The surface this binder covers is small and mostly greasy. One face of a helix offers a tyrosine, an arginine and a leucine, and the loops beside it add a phenylalanine, a proline and two more leucines. It belongs to an HNH domain-containing protein from Caudoviricetes, the tailed bacteriophages. The binder is a nanobody, numbered here straight along its chain rather than by an antibody scheme.

Target sequence: MDVLPLRPGRRMPSAYRIALYWAGSDGGDDFSVDLFEPHCFRCRRGALTWASLERAHLVDRARGGTDFECNLAMLCSRCHRIMPSFGGEDADEAKNWVRPR
Starting binder sequence: QVQLVESGGGLVQAGGSLRLSCAASGYTFSIALMGWYRQAPGKERELVAGILIEDDATYYADSVKGRFTISRDNAKNTVYLQMNSLKPEDTAVYYCAALKPSSPSITYWGQGTQVTVSS

A model of the two together, with the target as the first chain:
Amino acid sequence: MDVLPLRPGRRMPSAYRIALYWAGSDGGDDFSVDLFEPHCFRCRRGALTWASLERAHLVDRARGGTDFECNLAMLCSRCHRIMPSFGGEDADEAKNWVRPR
Amino acid sequence: QVQLVESGGGLVQAGGSLRLSCAASGYTFSIALMGWYRQAPGKERELVAGILIEDDATYYADSVKGRFTISRDNAKNTVYLQMNSLKPEDTAVYYCAALKPSSPSITYWGQGTQVTVSS
Repeated sequence: MDVLPLRPGRRMPSAYRIALYWAGSDGGDDFSVDLFEPHCFRCRRGALTWASLERAHLVDRARGGTDFECNLAMLCSRCHRIMPSFGGEDADEAKNWVRPR
Repeated sequence: QVQLVESGGGLVQAGGSLRLSCAASGYTFSIALMGWYRQAPGKERELVAGILIEDDATYYADSVKGRFTISRDNAKNTVYLQMNSLKPEDTAVYYCAALKPSSPSITYWGQGTQVTVSS
């Protein structure tokens, strides 16, 4: 059973599910998410809604990144535009780049 | 506008249980998230539990996992916090919160209900 292929492409989770994942204990305090006050994970600027932010892959999809919440962050367009391209070996570095200082 | 009214707080002995309720009224049809914060004296307010209305996905703070359960009544805009195995550290004012994803998003807060857990 554990050799069955993964299901084909999963739908991208909503902005709210990504925010909920990183607010919860499974994501820890890596991004210090304020679930009830939408904000860019990196620059902390308040957002109109969670859905007004962009769903950014921590590890790029083209470099093997998944669409699961653990590989997604909510970023404003400015932070997303300047985000470096990260591959699988750089997953911790990607989280550090998003993490507020 | 949305009004949130909490109830169910009180004094309870350690190991006991309480069930908090939060009733939302007014223009409630677009609420996306509801949840509970708590604030103990001299401490910052912390998110305790949350529920996403679209699919009932839940969040729990590590300090309450396995002891607290958030749920909602599908027929009402009411959420509950079942608090079991209460500890003195759970003593706080508990606030209900609701997020309306308008443009901009608005977070509504209740007035709070006191929970006191004695040894």

Nobody has measured binding here: every structure and every outcome below is computed by a structure prediction model.

In the starting model, the binder's CDR1 places A32 and L33 against the target's Y16, with L33 also reaching L35 and F36. In CDR2, L52 rests on Y16, E54 hydrogen-bonds to S14, D55 forms a salt bridge with R17, and Y59 lies over L20, A23 and G24. CDR3 covers F36 with A97, L99 and T107, while P104 and S105 meet L48. Two framework residues, Y37 and L47, also lean on F36.

## Trial 1: L52F + Y59F

Both substitutions fall in CDR2. L52 sits against the target's Y16, and Y59 covers L20, A23 and G24. The first change swaps a branched aliphatic side chain for a larger aromatic ring; the second removes only a hydroxyl.

Predicted affinity falls sharply, and the best design so far remains the start. The model no longer settles on a placement for either new residue, so there are no new contacts to read. The extra bulk at 52 may be hard to fit, but the pair doesn't show which change does the harm.

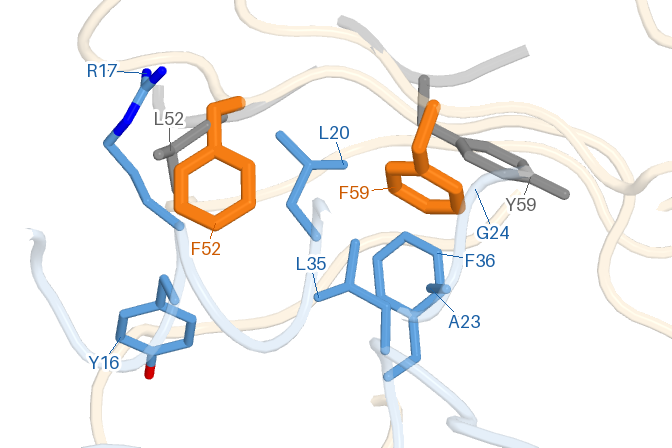
Close-up of L52F and Y59F, old side chains gray and new ones orange, with target residues Y16, R17, L20, A23, G24, L35 and F36 in blue. The close-ups each come from a single predicted structure, whose polar contacts are dashed; the text follows the consensus of the predictions, so the two can differ.

## Trial 2: S103W + P104F

This pair moves to CDR3. S103 only grazes the target's L48, whereas P104 rests firmly on it. Both replacements are large aromatics.

Predicted binding is greatly reduced, and neither substitution is kept. Neither aromatic has a reliable modelled position. Two bulky rings side by side may be more than the space near L48 can take, though their effects can't be separated.

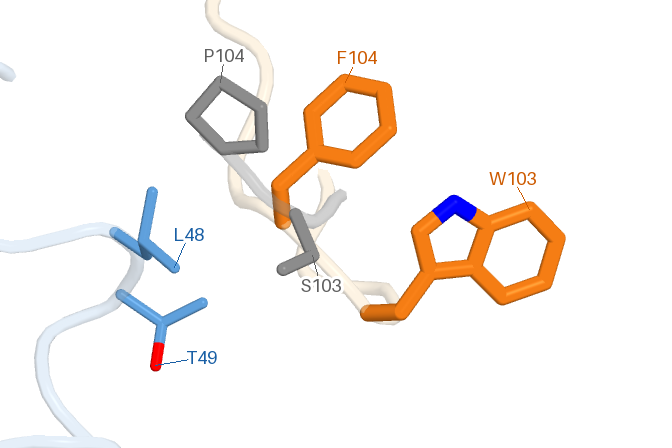
Close-up of S103W and P104F, with target residues L48 and T49.

## Trial 3: I106T + T107I

Two CDR3 neighbors in effect trade side chains. I106 has no lasting contact with the target. T107 lies against F36, and its side chain hydrogen-bonds to that residue's backbone.

Predicted affinity rises, and both substitutions are carried forward. I107 gives up the hydrogen bond but now covers both F36 and E37, while T106 still makes no steady contact. Elsewhere on the binder, A57 gains contact with L20 and P101 with T49. A greasier residue plausibly suits the ring of F36, but this trial alone can't assign the gain to position 107.

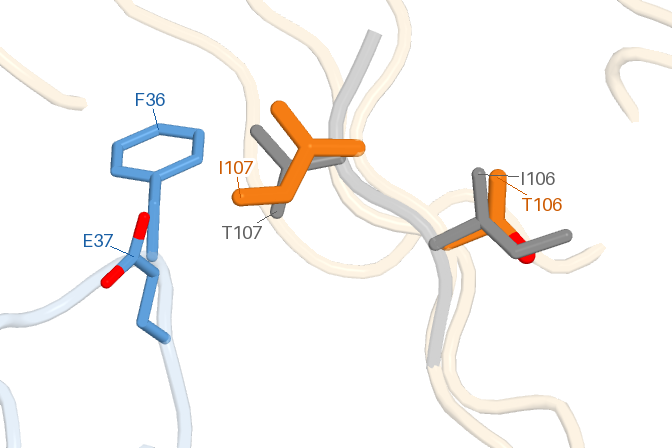
Close-up of I106T and T107I, with target residues F36 and E37.

## Trial 4: L33G + L52F

L33 in CDR1 touches Y16, L35 and F36. In the best design so far, L52 rests on both Y16 and R17. Glycine removes the first side chain entirely, and phenylalanine enlarges the second.

Predicted binding is reduced by a wide margin, so both leucines stay. The modelled placement is again unreliable. Losing the greasy side chain at 33 would be expected to cost contact with three target residues, but L52F changes at the same time and may share the blame.

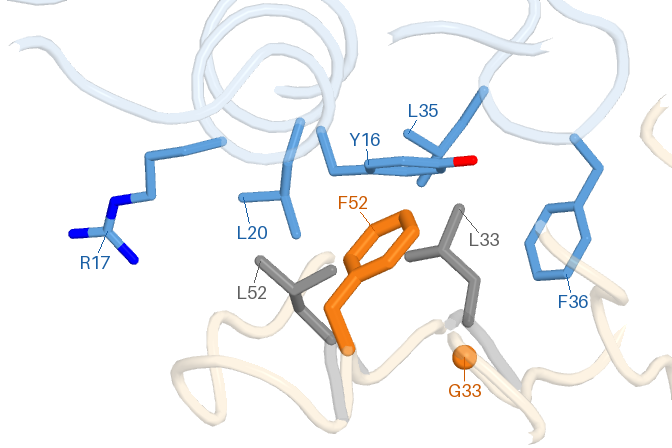
Close-up of L33G and L52F, the variant laid onto the earlier design's pose, with target residues Y16, R17, L20, L35 and F36.

## Trial 5: K100L

K100 is a CDR3 lysine with no steady partner on the target. The substitution replaces its positive charge with a greasy side chain.

Predicted affinity rises, and L100 joins the best design so far. Yet L100 makes no lasting contact either, and the neighboring P101 loses its touch on T49. The contacts don't explain this gain.

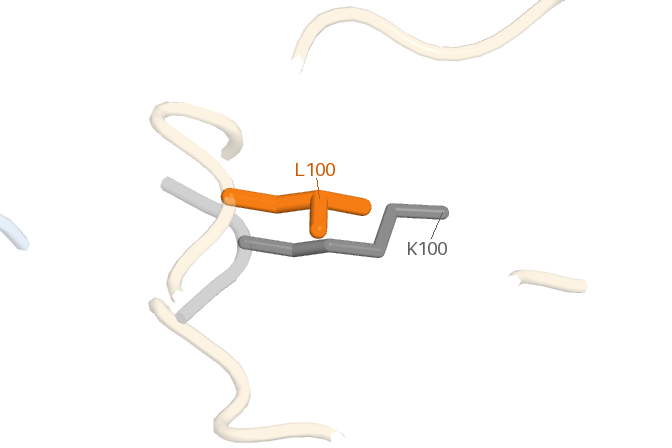
Close-up of K100L, where no target residue is close enough to be drawn.

## Trial 6: L33F + D55Y

L33 again bridges Y16, L35 and F36. D55, in CDR2, holds the salt bridge with the target's R17. One substitution adds an aromatic ring in CDR1; the other trades a negative charge for a neutral aromatic.

Predicted affinity drops steeply, and neither change is kept. No dependable placement emerges for F33 or Y55. Tyrosine can't replace the charge pairing with R17, which is a likely part of the loss, though L33F may contribute too.

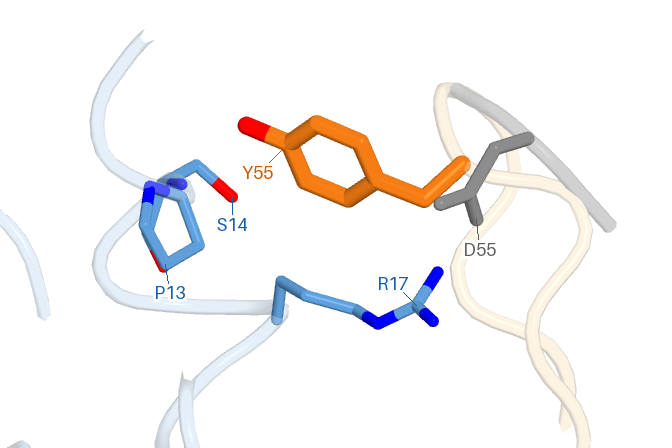
Close-up of D55Y, the variant laid onto the earlier design's pose, with target residues P13, S14 and R17.

## Trial 7: L52V + S103R

L52 lies on Y16 and R17, and S103 brushes L48 and T49. Valine keeps position 52 greasy but shortens it, while arginine puts a long, charged side chain at 103.

Predicted binding is far weaker, and the best design so far stands. This time the new residues do find contacts: V52 meets Y16 and L20, and R103 rests on L48. Elsewhere, K65 gains a salt bridge with the target's D26, and Y59 trades L35 for L20. Valine's smaller size may fill the site less well, as its lost contact with R17 suggests, but S103R clouds the reading. Added contacts clearly don't guarantee a better prediction.

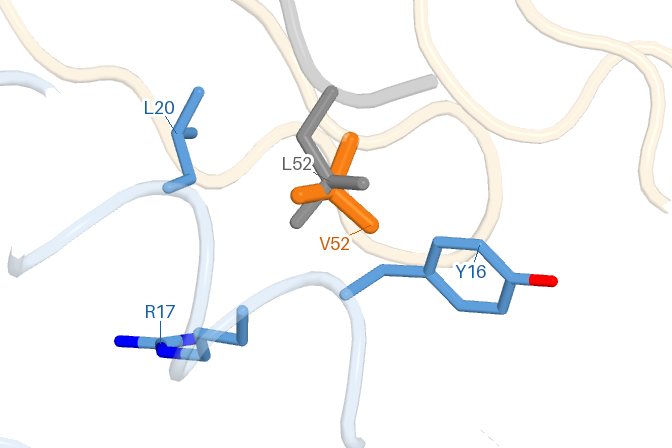
Close-up of L52V, with target residues Y16, R17 and L20.

## Trial 8: E54R + S103G

E54 hydrogen-bonds to the target's S14 from CDR2. S103 has only marginal contact with L48 and T49. The first change reverses a charge, and the second removes a small side chain.

Predicted affinity falls sharply, and both originals remain. Neither R54 nor G103 keeps a steady contact. L33 lets go of Y16, and S105 loses its hydrogen bonds with L48, while T106 takes up contact and a hydrogen bond there and L99 reaches Y16. The missing link to S14 is a reasonable suspect, but the pair leaves it unproven.

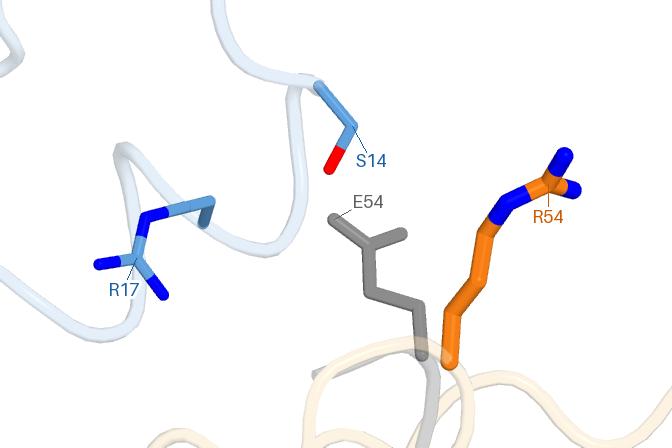
Close-up of E54R, with target residues S14 and R17.

## Trial 9: S102Y

S102 is a small CDR3 residue that just brushes the target's T49. Tyrosine adds a large aromatic ring.

Predicted binding is reduced, and S102 stays. Y102 touches T49 no better than serine did, although L99 gains contact with P38. The likely reason is that the added bulk finds no partner of its own.

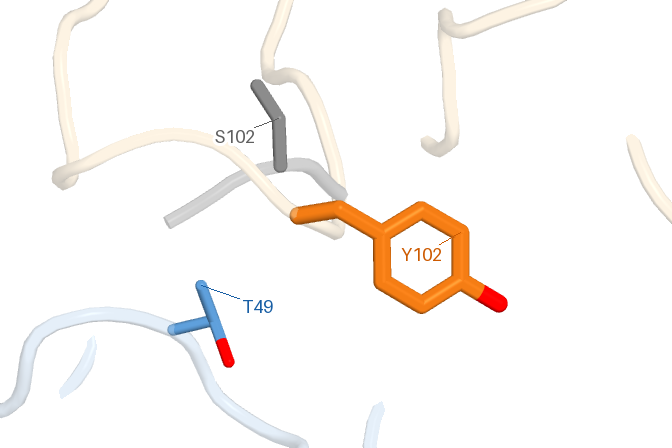
Close-up of S102Y, with target residue T49.

## Trial 10: D55N + I107V

D55 pairs with R17, and I107 covers F36. Asparagine is close to aspartate in size but carries no charge; valine is a slightly smaller relative of isoleucine.

Predicted affinity falls, and neither substitution is carried forward. N55 only grazes R17, whereas V107 still rests on F36. L99 gains Y16, and Y59 loses L35. The lost charge pairing probably matters, though the trimmed side chain at 107 could also contribute.

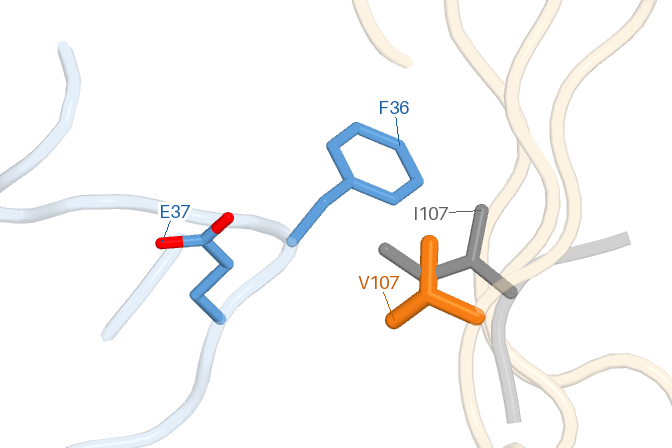
Close-up of I107V, with target residues F36 and E37.

## Trial 11: I107T

This substitution returns position 107 to the starting threonine and leaves T106 and L100 in place. The isoleucine it removes lies against F36.

Predicted binding is reduced, so I107 stays. T107 recovers its hydrogen bond to the backbone of F36 but loses the greasy contact. L99 gains Y16 and P38, while the side chain of S105 loses its hydrogen bond to L48. Against an aromatic such as F36, greasy cover seems worth more here than the polar link, which supports I107 as a contributor to the earlier gain of I106T + T107I.

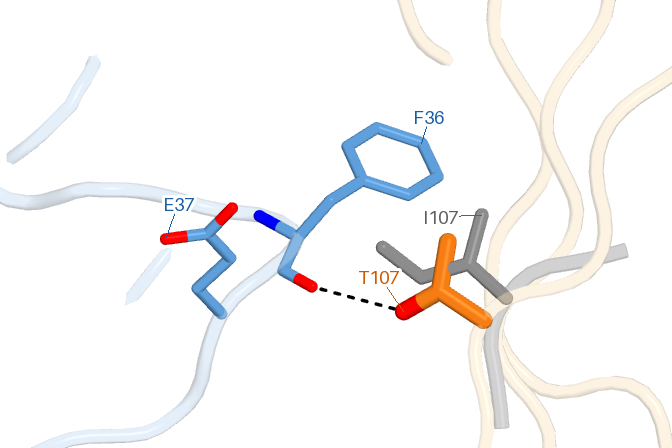
Close-up of I107T, with target residues F36 and E37.

## Trial 12: A98I + S103G

A98 has slight contact with F36, and S103 has slight contact with L48 and T49. One CDR3 side chain grows, and the other disappears.

Predicted binding is essentially unchanged, and the best design so far is retained. I98 still only skims F36, and G103 only L48. Both S105 hydrogen bonds with L48 vanish, while T106 gains one to its backbone and L99 reaches Y16 and P38. Two marginal positions may simply have little influence, although opposing effects could also cancel.

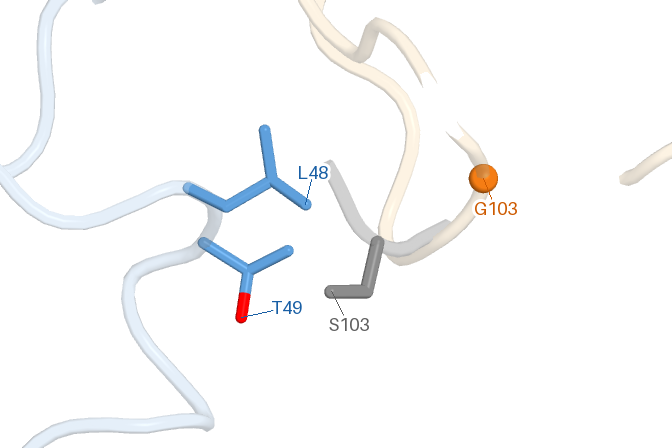
Close-up of S103G, with target residues L48 and T49.

## Trial 13: L52N

Here L52 changes alone. It rests on Y16 and R17, and asparagine replaces its greasy side chain with a polar one.

Predicted affinity falls sharply, and leucine stays. N52 has only glancing contact with S14, Y16, R17 and L20. E54 also loses its hydrogen bond to S14, and Y59 exchanges L35 for L20. A polar side chain is probably a poor substitute for leucine's greasy contact with Y16.

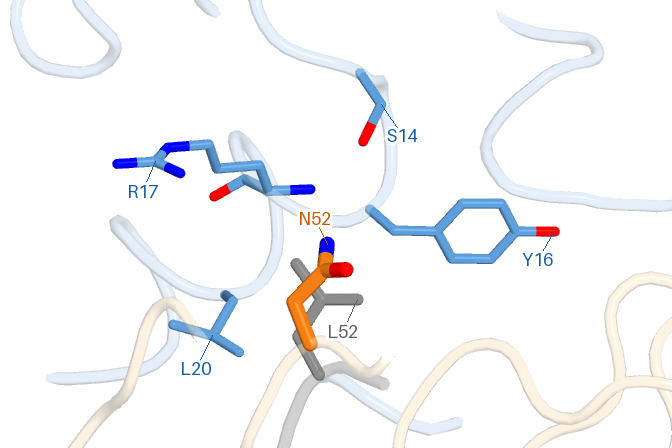
Close-up of L52N, with target residues S14, Y16, R17 and L20.

## Trial 14: G35Q + D55E

G35 lies at the edge of CDR1 and just meets F36. D55 holds its salt bridge with R17. Glutamine adds a sizable polar side chain, while glutamate keeps the negative charge but is longer.

Predicted binding is much reduced, and both residues revert. The model has no settled placement for either newcomer. Bulk at 35 may disturb the fit, or the longer acid may suit R17 less well; the pair can't decide between them.

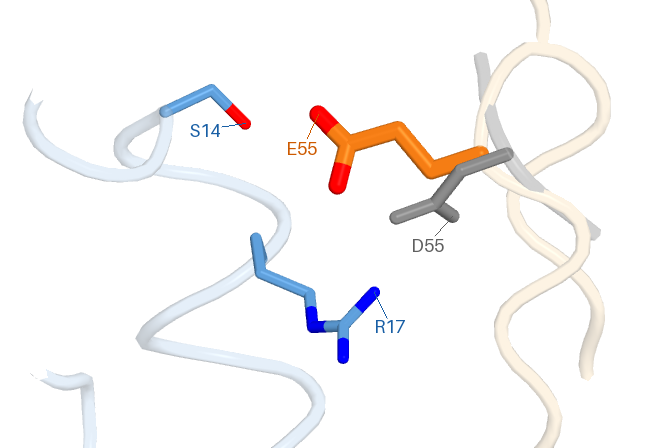
Close-up of D55E, the variant laid onto the earlier design's pose, with target residues S14 and R17.

## Trial 15: E54D + S105G

E54 hydrogen-bonds to S14. S105 makes two hydrogen bonds with L48, one between backbones and one from its side chain to the backbone of L48. Aspartate is a shorter acid, and glycine has no side chain.

Predicted affinity drops steeply, and neither substitution is kept. D54 loses its steady contact, and G105 merely skims A47 and L48. L33 leaves Y16, while L52 gains L20 and L99 gains P38. The shorter acid may no longer reach S14, but the change at 105 is an equally open explanation.

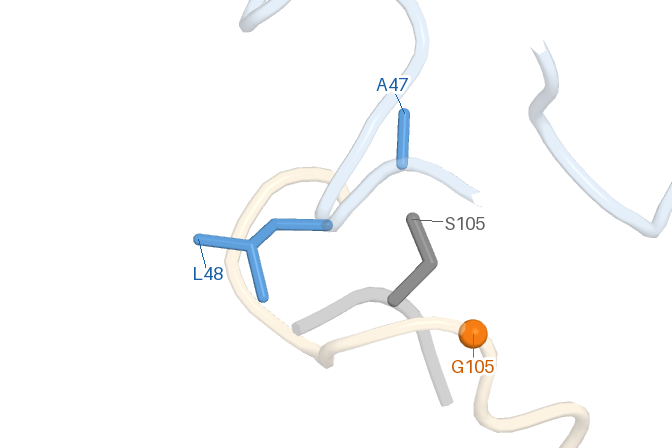
Close-up of S105G, the old binder laid onto the new pose, with target residues A47 and L48.

## Trial 16: E54D + A57P

The shorter acid returns at 54, where E54 meets S14. A57, also in CDR2, rests on R17 and L20 and becomes proline.

Predicted binding is greatly reduced, and the best design so far is unchanged. P57 keeps both of its target contacts, but D54 has none that last, and L33 again loses Y16. The loss of the S14 link fits the fall, though proline's rigidity could also play a part.

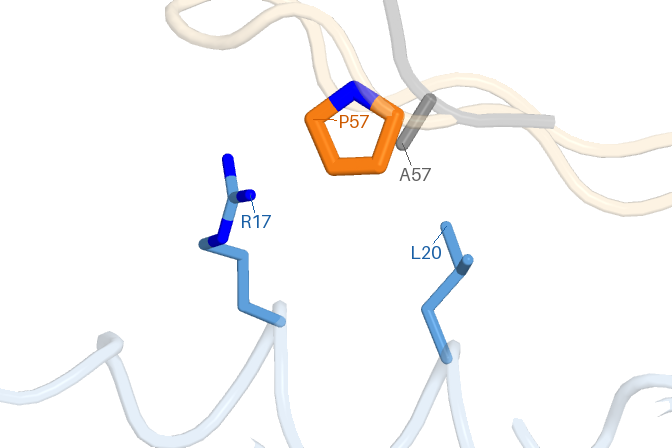
Close-up of A57P, with target residues R17 and L20.

## Trial 17: L99R + P101G

L99 covers F36, and P101 touches Y16. Arginine brings length and positive charge to CDR3, while glycine removes a rigid ring.

Predicted affinity rises, and both substitutions are carried forward. R99 spreads over Y16, F36 and P38, and its side chain hydrogen-bonds to the backbone of F36. The backbones of L100 and G101 gain hydrogen bonds to Y16 and T49. S105 loses both of its hydrogen bonds with L48. Arginine's length plausibly allows the wider reach, and glycine's flexibility may help the loop adapt, but their shares in the gain remain unknown.

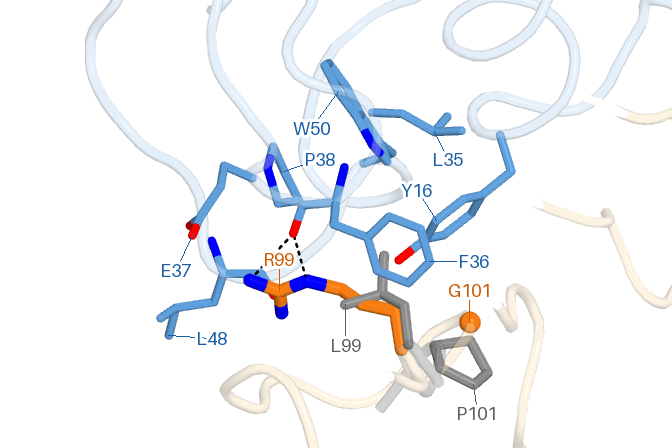
Close-up of L99R and P101G, with target residues Y16, L35, F36, E37, P38, L48 and W50.

## Trial 18: L52Y

L52 still rests on Y16 and R17. Tyrosine is larger, aromatic and partly polar.

Predicted binding is sharply reduced, and leucine remains. Y52 has no reliable modelled placement. Its size is the likely problem, since this time no second substitution shares the blame.

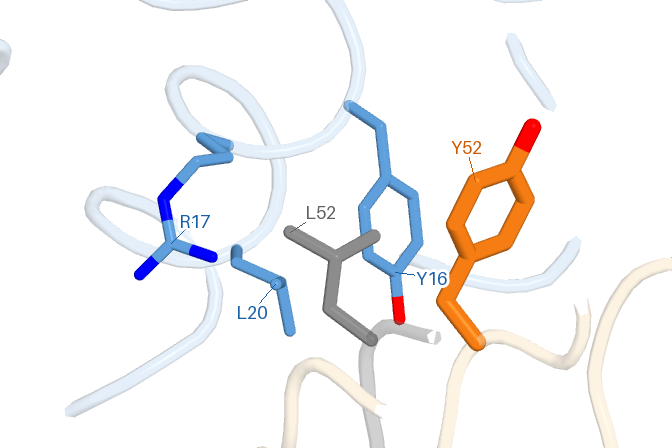
Close-up of L52Y, with target residues Y16, R17 and L20.

## Trial 19: L52R

The same leucine, with the same two partners, gives way to a long, positively charged side chain.

Predicted affinity falls steeply, and L52 is retained. The model again fails to settle on a placement. Putting a positive charge close to the target's R17 is probably unfavorable, on top of the lost greasy contact.

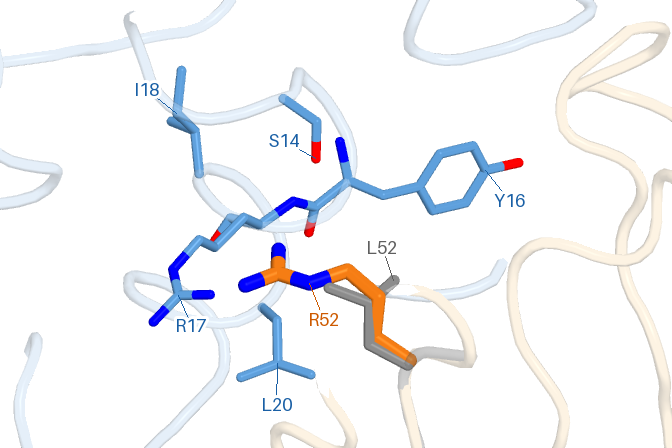
Close-up of L52R, the variant laid onto the earlier design's pose, with target residues S14, Y16, R17, I18 and L20.

## The best design overall

The design left standing after trial 17 is the best overall. It differs from the start by L99R, K100L, P101G, I106T and T107I, all in CDR3. Its predicted affinity is far above the start's, although the model is only moderately confident in the interface.

Final binder sequence: QVQLVESGGGLVQAGGSLRLSCAASGYTFSIALMGWYRQAPGKERELVAGILIEDDATYYADSVKGRFTISRDNAKNTVYLQMNSLKPEDTAVYYCAARLGSSPSTIYWGQGTQVTVSS

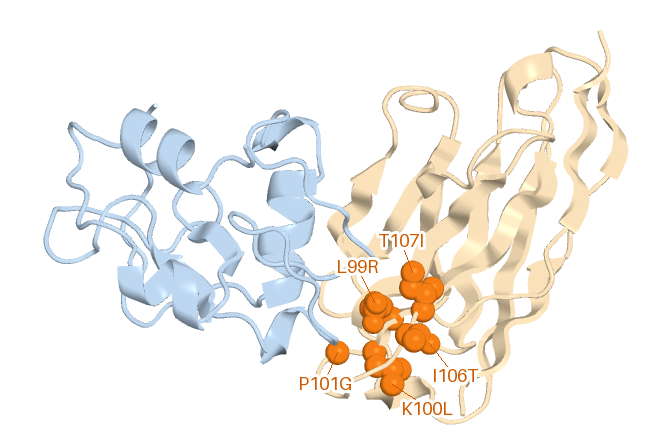
The whole final complex, target pale blue and binder pale orange, with the side chains that differ from the start shown as orange spheres.

## What this target wants from a binder

The predictions favor a greasy core around Y16 and F36, with polar and charged contacts at its edge. Position 52 gives the clearest lesson. Leucine is preferred there: asparagine, tyrosine and arginine each fail badly alone, and phenylalanine and valine fail in pairs. Leucine is also favored at 33, though both replacements were tried only in company.

At 55, aspartate suits R17. Tyrosine, asparagine and glutamate all accompany losses, but always beside a second change. At 54, glutamate and its link to S14 are worth keeping, with the same caution about arginine and aspartate.

In CDR3, the predictions favor isoleucine at 107 against F36: returning to threonine costs predicted affinity, even with a hydrogen bond restored. Leucine at 100 helps for reasons the contacts don't show. Arginine at 99 with glycine at 101 is favored as a pair. The S105 hydrogen bonds with L48 look dispensable, since they vanish in the best design, but that doesn't make S105G safe.

The predictions advise against tyrosine at 102, and against paired large aromatics at 103 and 104. They also warn against counting contacts as proof of progress: some variants gain several and still fare worse.